# Fitting a nanobody to a STAS-like domain

The site on this STAS-like domain-containing protein from Rhodobacterales posed a mixed chemical problem. A hydrophobic patch lay between helices and a strand with backbone groups available for pairing, while charged side chains, mostly basic, ringed the area. A binder had to cover the greasy part while accommodating the polar groups around it.

Target sequence: MVIFVNGVVPSCDTAQQGYAVFKVLSNALSHSDKPIRVDFAHIPNVTSSFVNTAFIPLLDALPFDEIKRRVVVVGANRQIANMLRTRMSAHSQRKAVAA

Starting nanobody (VHH): QVQLQESGGGLVMTGGSLRLSCAVSGRTTDDLVMAWFRQAPGKEREFVSGMNLFTGSTYSADSVKDRFTISRDKTKNTVYLQMNSLKPEDTAVYYCAAIETFLNLEVYNPNQLDYWGQGTQVTVSS

Predicted structure:
């Protein structure tokens, strides 16, 4: 299954936009064991607010290794890839300390 | 900091095989996507094959997926490109490239990669 981010939201700037993407992604994960492709074609950048609501809740719901196997990011430029890496790494570290 | 060094290029006859190696060094990342690109004279760099080093998942360009296989030896920290049934149109400089990521990321455009090796020439004669 492919989720075209630009088909869900016009941009990736706000927490509300991130939550809209999260709803589509989490629904897809609930209905299939096959990898879900999240395609950032035509998205020039994302904000931390967007990532915090689109992807971070997955880290609270699923093991990180499962997320890596089931969620494949495609079409992401350097800014998008870096924002995802830094936000999700930081959240994973806070979770480990709090435990 | 990630450093990449290719080897294994050379001259081979049509129908032959080569194995390219990409030695990976550096102490700052456990999460890389590695990809092979190639550039024929007068053409743009094009994607060949890629691998997420954390999950082991692989993906390849349609033009090579039946003939080329990407793999990894974790103990040697080396990524390989096995090239079988080589054709003259496979003649190019082959580059190993990488980007750090936290997710399973597929990369296809050279502009997506941060780290590049020097390239190794592959020449396939008729």
């Amino acid at each position: 299954m492919v989720i075209f981010v630009n088909g869900v939201v016009p941009s990736c700037d706000t927490a509300q936009q991130g939550y809209a993407v999260f709803k589509v992604l989490s629904n897809a994960l609930s209905h299939s064991d096959k990898p879900i492709r999240v395609d950032f074609a035509h998205i020039p950048n994302v904000t931390s607010s967007f990532v915090n609501t689109a992807f971070i809740p997955l880290l609270d719901a699923l093991p990180f290794d499962e997320i890596k196997r089931r969620v494949v990011v495609v079409g992401a430029n350097r800014q998008i890839a870096n924002m995802l890496r830094t936000r999700m790494s930081a959240h994973s570290q806070r979770k480990a300390v709090a435990a | 900091q990630v450093q990449l060094q290719e080897s294994g290029g050379g001259l081979v006859m049509t129908g032959g095989s080569l194995r390219l190696s990409c030695a990976v060094s550096g102490r700052t990342t456990d999460d890389l996507v590695m990809a092979w690109f190639r550039q024929a004279p007068g053409k743009e760099r094009e994607f060949v094959s890629g691998m997420n080093l954390f999950t082991g998942s692989t993906y390849s360009a349609d033009s090579v997926k039946d003939r080329f296989t990407i793999s990894r030896d974790k103990t040697k920290n080396t990524v390989y490109l096995q090239m079988n049934s080589l054709k003259p149109e496979d003649t190019a400089v082959y580059y190993c490239a990488a980007i750090e990521t936290f997710l399973n990321l597929e990369v296809y455009n050279p502009n997506q990669l941060d780290y590049w090796g020097q390239g190794t020439q592959v020449t396939v004669s008729s």

Nothing here was measured in a binding experiment: every structure and outcome came from computational prediction. Numbering is sequential along each chain and follows no antibody scheme.

In the starting model, binder F102 and L103 of CDR3 sat on the hydrophobic patch, N104 and E106 paired with the target strand, and CDR2 lay against target D65 and K68. Each trial modified the incumbent, the best design up to that point.

## Trial 1: F54R

Binder F54 in CDR2, which rested against target D65 and K68, was swapped for arginine. Predicted affinity was far lower, and the nanobody could not be placed reliably. Although arginine might have paired with D65, losing the ring and putting positive charge beside K68 probably cost more.

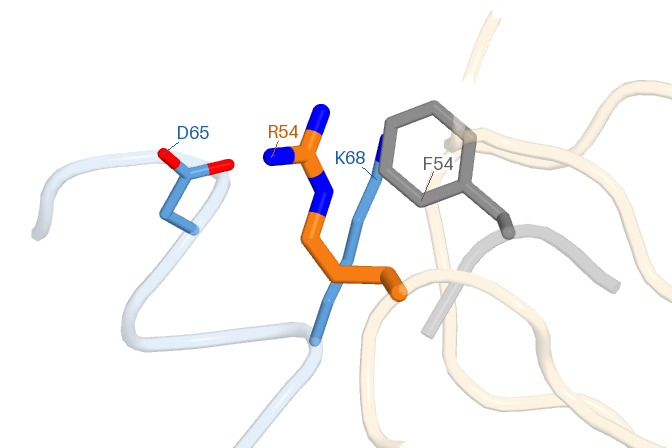
The F54R swap, with the old side chain in gray, the new one in orange, and target D65 and K68 in blue. Each close-up shows one of several predicted models, with close polar atoms joined by dashes; the text goes by what most predictions agree on, which may be fewer bonds.

## Trial 2: F54K and T101M

The same phenylalanine became lysine, while binder T101 in CDR3, which only grazed target R85, became methionine. The pair was predicted to weaken binding greatly, and no trustworthy complex emerged. Repulsion from target K68 was again plausible, though the methionine's share could not be separated.

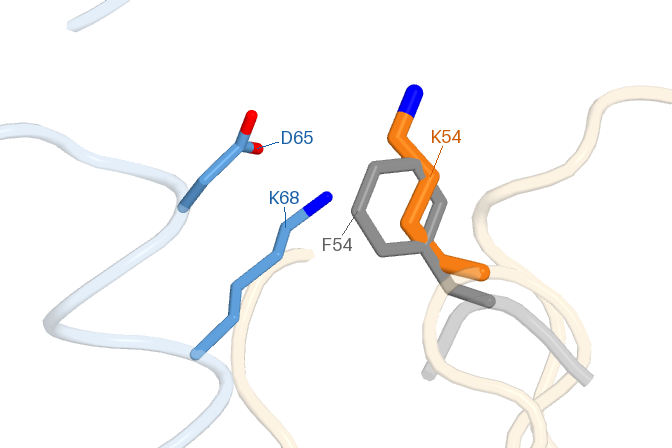
The F54K swap beside target D65 and K68.

## Trial 3: N104L

Leucine replaced binder N104, which hydrogen-bonded to the backbone of target K68, lay against V72 and paired main chain to main chain with V73. The variant came out far behind in the prediction. Its binding mode was uncertain, but a bulkier, nonpolar side chain may have fitted poorly so near the target's backbone.

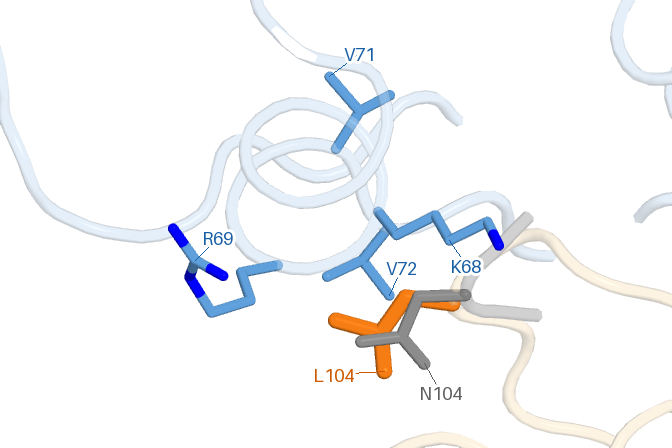
The N104L swap with target K68, R69, V71 and V72.

## Trial 4: F54Y

Binder F54, still against target D65 and K68, was changed to tyrosine. This was predicted to strengthen binding, and the variant became the incumbent. Y54 stayed against K68 and added a hydrogen bond to D65. The hydroxyl likely gave the carboxylate a partner without sacrificing the ring or introducing charge.

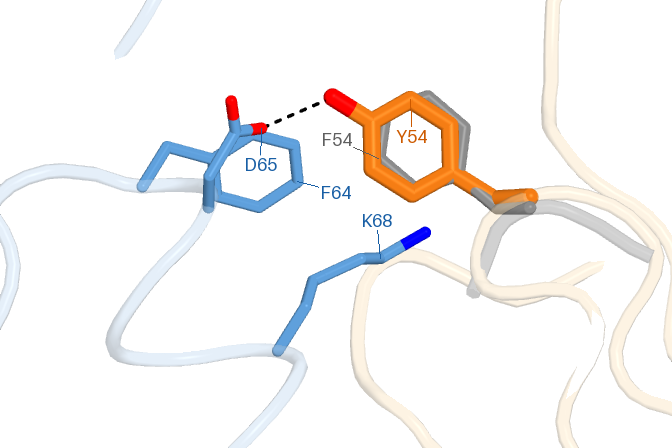
The F54Y swap with target F64, D65 and K68.

## Trial 5: T101V

Binder T101, in glancing contact with target R85, was swapped for valine. Predicted binding was essentially unchanged, so the incumbent stayed. Valine touched R85 just as lightly, although the backbone of binder E100 gained a hydrogen bond to that arginine. The two side chains have similar shapes, which suggested that the threonine hydroxyl contributed little.

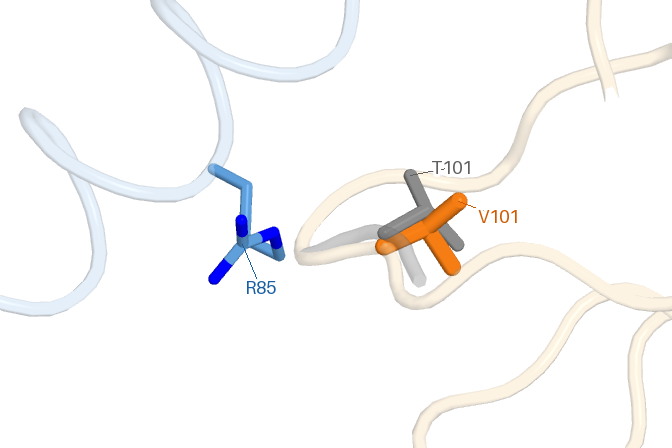
The T101V swap near target R85.

## Trial 6: N111I

Isoleucine replaced binder N111, a CDR3 residue that only brushed target R78 in the incumbent. Predicted affinity was lower. I111 made a backbone hydrogen bond to R78, so the contacts did not explain the decline; perhaps a β-branched residue suited the loop's conformation less well.

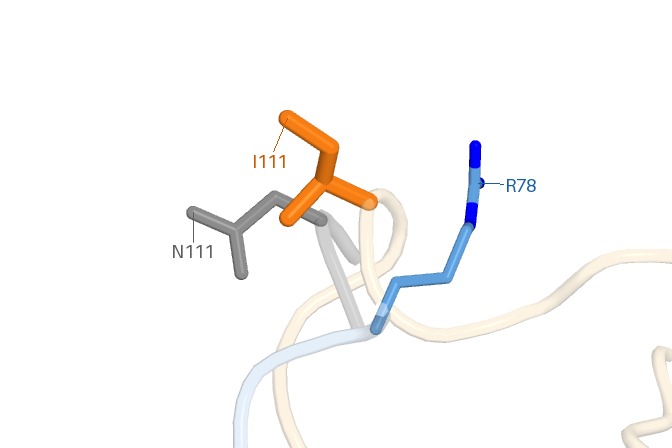
The N111I swap next to target R78.

## Trial 7: L103F and Y108T

Binder L103, nestled among target F55, V73 and M88, became phenylalanine, and binder Y108, which skimmed target R37, became threonine. Together they were predicted to diminish binding sharply.

F103 kept target V73 and M88 but traded F55 for L84, and T108 had no lasting contact. Binder F102 also lost a backbone hydrogen bond to target K68. The rigid ring may have displaced the loop, though removing the tyrosine could also have mattered.

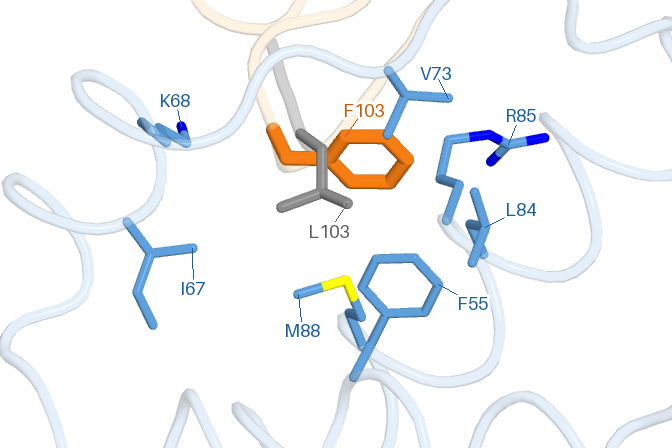
The L103F swap among target residues including F55, V73, L84 and M88.

## Trial 8: N52D

Binder N52 in CDR2, which made no persistent contact with the target, was changed to aspartate. The variant came out ahead in the prediction, and D52 was carried forward with Y54.

D52 formed a salt bridge with target K68, and the backbone of binder L103 gained a hydrogen bond to the same lysine. Aspartate adds charge with almost no change in size, so it probably engaged K68 without crowding its neighbours.

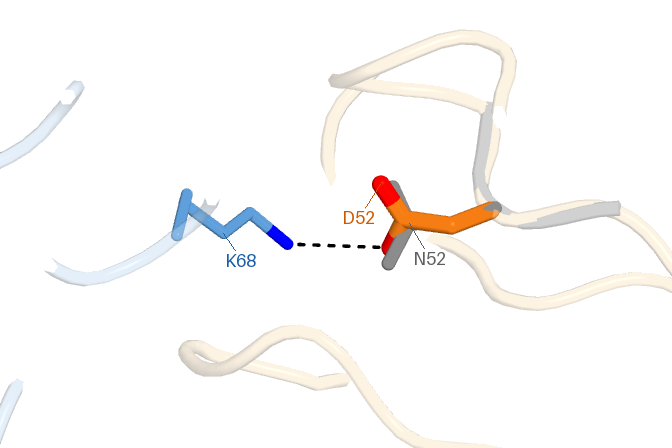
The N52D swap with target K68.

## Trial 9: L105F

Binder L105 in CDR3, which leaned on target V73, was enlarged to phenylalanine. Predicted binding was greatly reduced. The ring kept V73 and also reached target A76, A81 and L84, but binder N104 no longer lay against target K68. Making room for the ring may have strained the adjoining loop, outweighing the wider contact.

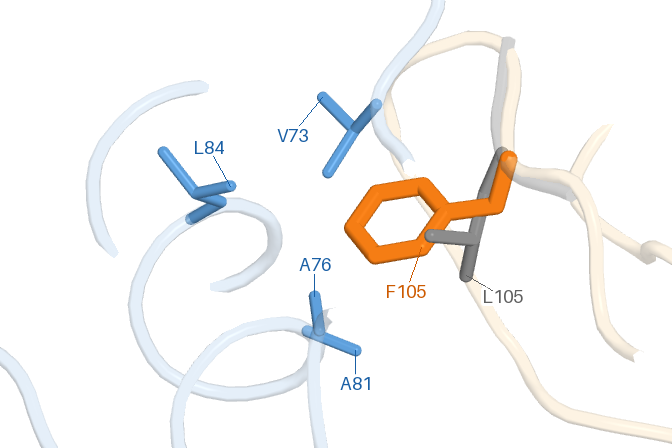
The L105F swap with target V73, A76, A81 and L84.

## Trial 10: E100M and E106M

Two CDR3 glutamates became methionine: E100, which rested on target R85, and E106, which formed a salt bridge with target R37, touched V72 and V74, and paired with the V73 backbone. Predicted affinity was much lower.

M106 preserved the strand contacts but lost the salt bridge, while M100 made a backbone hydrogen bond to R85. Binder N104 lost its hold on target K68. Removing two negative charges from beside a basic surface was a likely cause, but neither swap was tested alone.

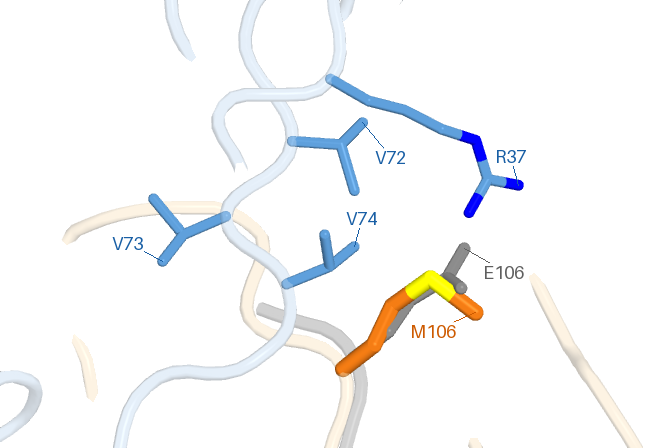
The E106M swap with target R37, V72, V73 and V74.

## Trial 11: N104G

Binder N104, engaged with target K68, V72 and the V73 backbone, was cut back to glycine. The swap was predicted to weaken binding severely, leaving no dependable placement. Glycine can still form backbone hydrogen bonds, but it removes side-chain contacts and adds flexibility. Taken with N104L, this suggested a need for a compact polar side chain.

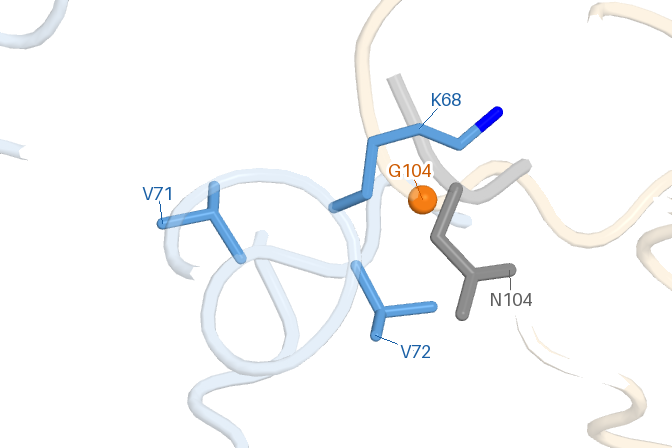
The N104G swap with target K68, V71 and V72.

## Trial 12: N111W

Tryptophan replaced binder N111, at the margin of target R78. This variant came out far behind in the prediction. W111 lay against target N77 and R78, with a backbone hydrogen bond to the latter. However, binder E100 and F102 lost their packing with target R85, as did binder L103 with target F55. Bulk at the rim may have shifted the centre of the interface.

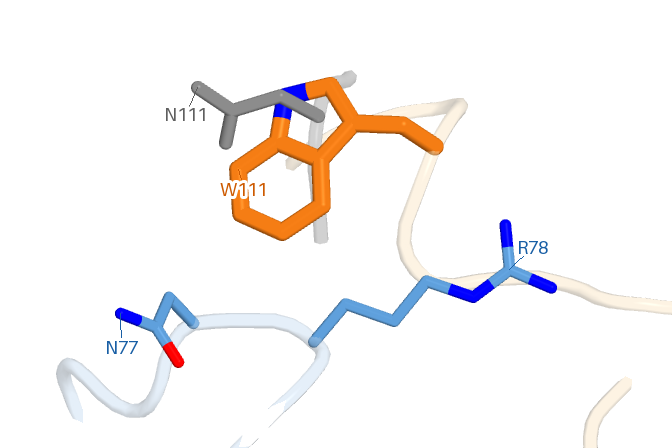
The N111W swap beside target N77 and R78.

## Trial 13: E100W and L105G

Binder E100, against target R85, became tryptophan, and binder L105, against target V73, became glycine. Predicted binding was drastically reduced, and the complex was too uncertain to interpret. Replacing an acid with a large ring, stripping a hydrophobic side chain from the strand-pairing segment, or both could have been responsible.

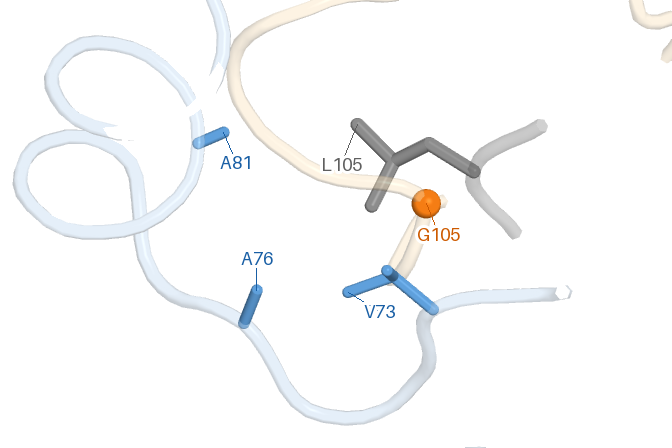
The L105G swap, laid onto the earlier design's pose, with target V73, A76 and A81.

## Trial 14: E100Q and D114S

Glutamine replaced binder E100 beside target R85, and serine replaced binder D114, the salt-bridge partner of target R78. The pair was predicted to diminish binding greatly. Q100 only grazed R85, and S114 made no sustained contact. As in trial 10, lost charge complementarity was the likely explanation, with each swap's share unresolved.

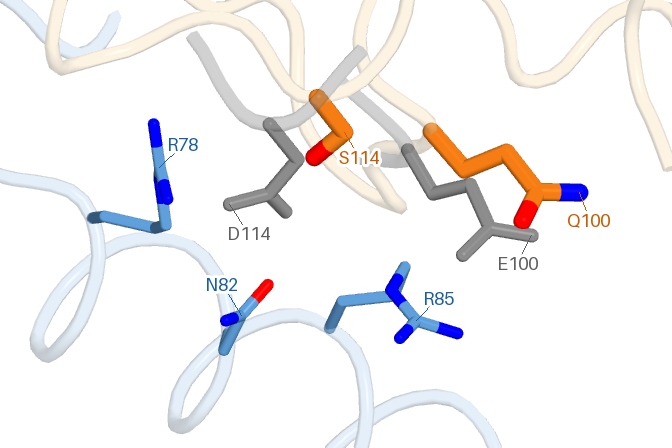
The E100Q and D114S swaps with target R78, N82 and R85.

## Trial 15: Q112S

Binder Q112 in CDR3, which hydrogen-bonded to the backbone of target A76, was shortened to serine. Predicted affinity was far lower.

S112 merely brushed target A76, N77 and R78. Binder D114 gained a salt bridge with target R85, but binder F102 and N104 lost their packing with target R85 and K68, respectively. Serine was probably too short for a hydrogen bond that had helped position the loop.

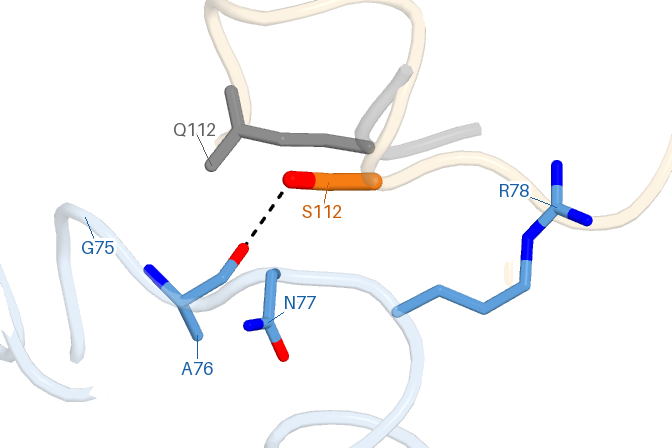
The Q112S swap with target G75, A76, N77 and R78.

## Trial 16: T101V and L105M

Binder T101, lightly touching target K68 and R85, became valine, and binder L105, on target V73, became methionine. The combination was predicted to boost binding, and it became the incumbent.

V101 remained peripheral, while M105 kept V73 and extended to target A81. The gain came even though binder L103 and N104 lost hydrogen bonds to target K68. Flexible methionine may have filled space that rigid phenylalanine could not occupy comfortably. The neutral result for T101V in trial 5 supported that reading, but it preceded N52D, so a joint effect remained possible.

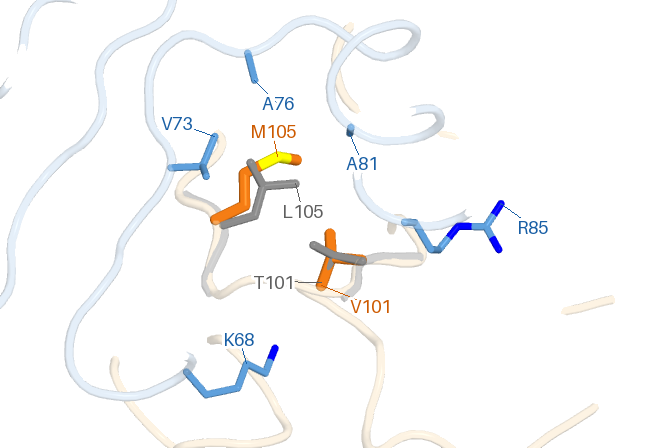
The L105M and T101V swaps with target K68, V73, A76, A81 and R85.

## Trial 17: D52E and Y54R

Binder D52, salt-bridged to target K68, was lengthened to glutamate. Arginine replaced binder Y54, which lay against target F64, D65 and K68 and hydrogen-bonded to D65. Predicted binding was reduced, and the incumbent stood.

E52 kept the salt bridge, and binder N104 regained its hydrogen bond to the K68 backbone, but R54 contacted only K68. Losing the tyrosine was the likelier cause, consistent with trial 1, although the longer acid may have contributed.

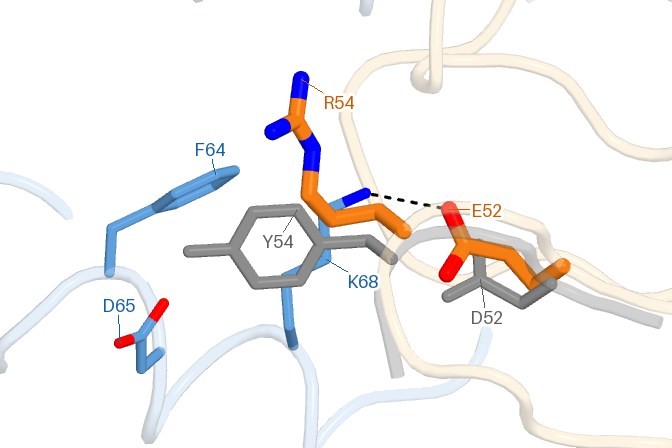
The Y54R and D52E swaps with target F64, D65 and K68.

## The final design: N52D, F54Y, T101V and L105M

The best design was the one from trial 16. Its predicted affinity was far higher than that of the starting nanobody, and its interface was modelled with confidence.

Final sequence: QVQLQESGGGLVMTGGSLRLSCAVSGRTTDDLVMAWFRQAPGKEREFVSGMDLYTGSTYSADSVKDRFTISRDKTKNTVYLQMNSLKPEDTAVYYCAAIEVFLNMEVYNPNQLDYWGQGTQVTVSS

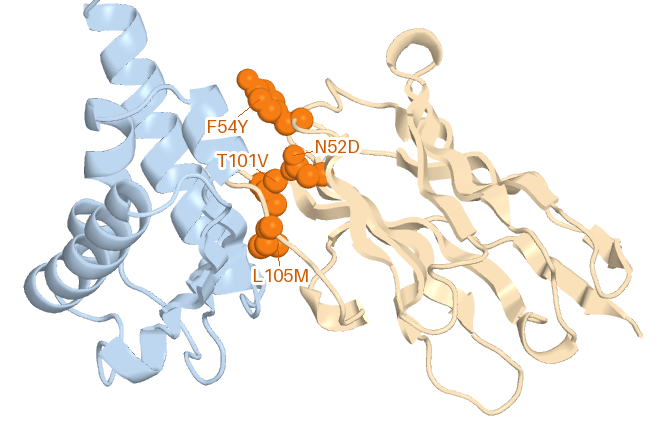
The whole final complex, with the target in pale blue, the binder in pale orange and the side chains changed by N52D, F54Y, T101V and L105M as orange spheres.

## What this target wants from a binder

The predictions favored a closely fitted hydrophobic centre in CDR3. Binder F102 covered target L59, F64, R85, M88 and S89, while binder L103 met target F55, V73 and M88. Methionine at binder position 105, introduced with V101, reached target V73 and A81. Alongside, binder N104 and E106 paired with the target V73 backbone, and position 104 preferred compact, polar asparagine to leucine or glycine.

Around that centre, they favored acids facing the basic rim: binder D52, E100, E106 and D114 opposite target K68, R85, R37 and R78, respectively, although only the charge at 52 was tested alone. Binder position 54 did best with an aromatic ring able to hydrogen-bond to target D65, and position 112 with a polar side chain long enough to reach the target A76 backbone.

The predictions argued against positive charge at binder position 54, neutralizing pairs of CDR3 acids, bulky hydrophobic residues at 111, and phenylalanine at 105 or possibly 103. Extra local contact was a poor guide on its own, since the larger rings gained it while contacts elsewhere in the loop were lost.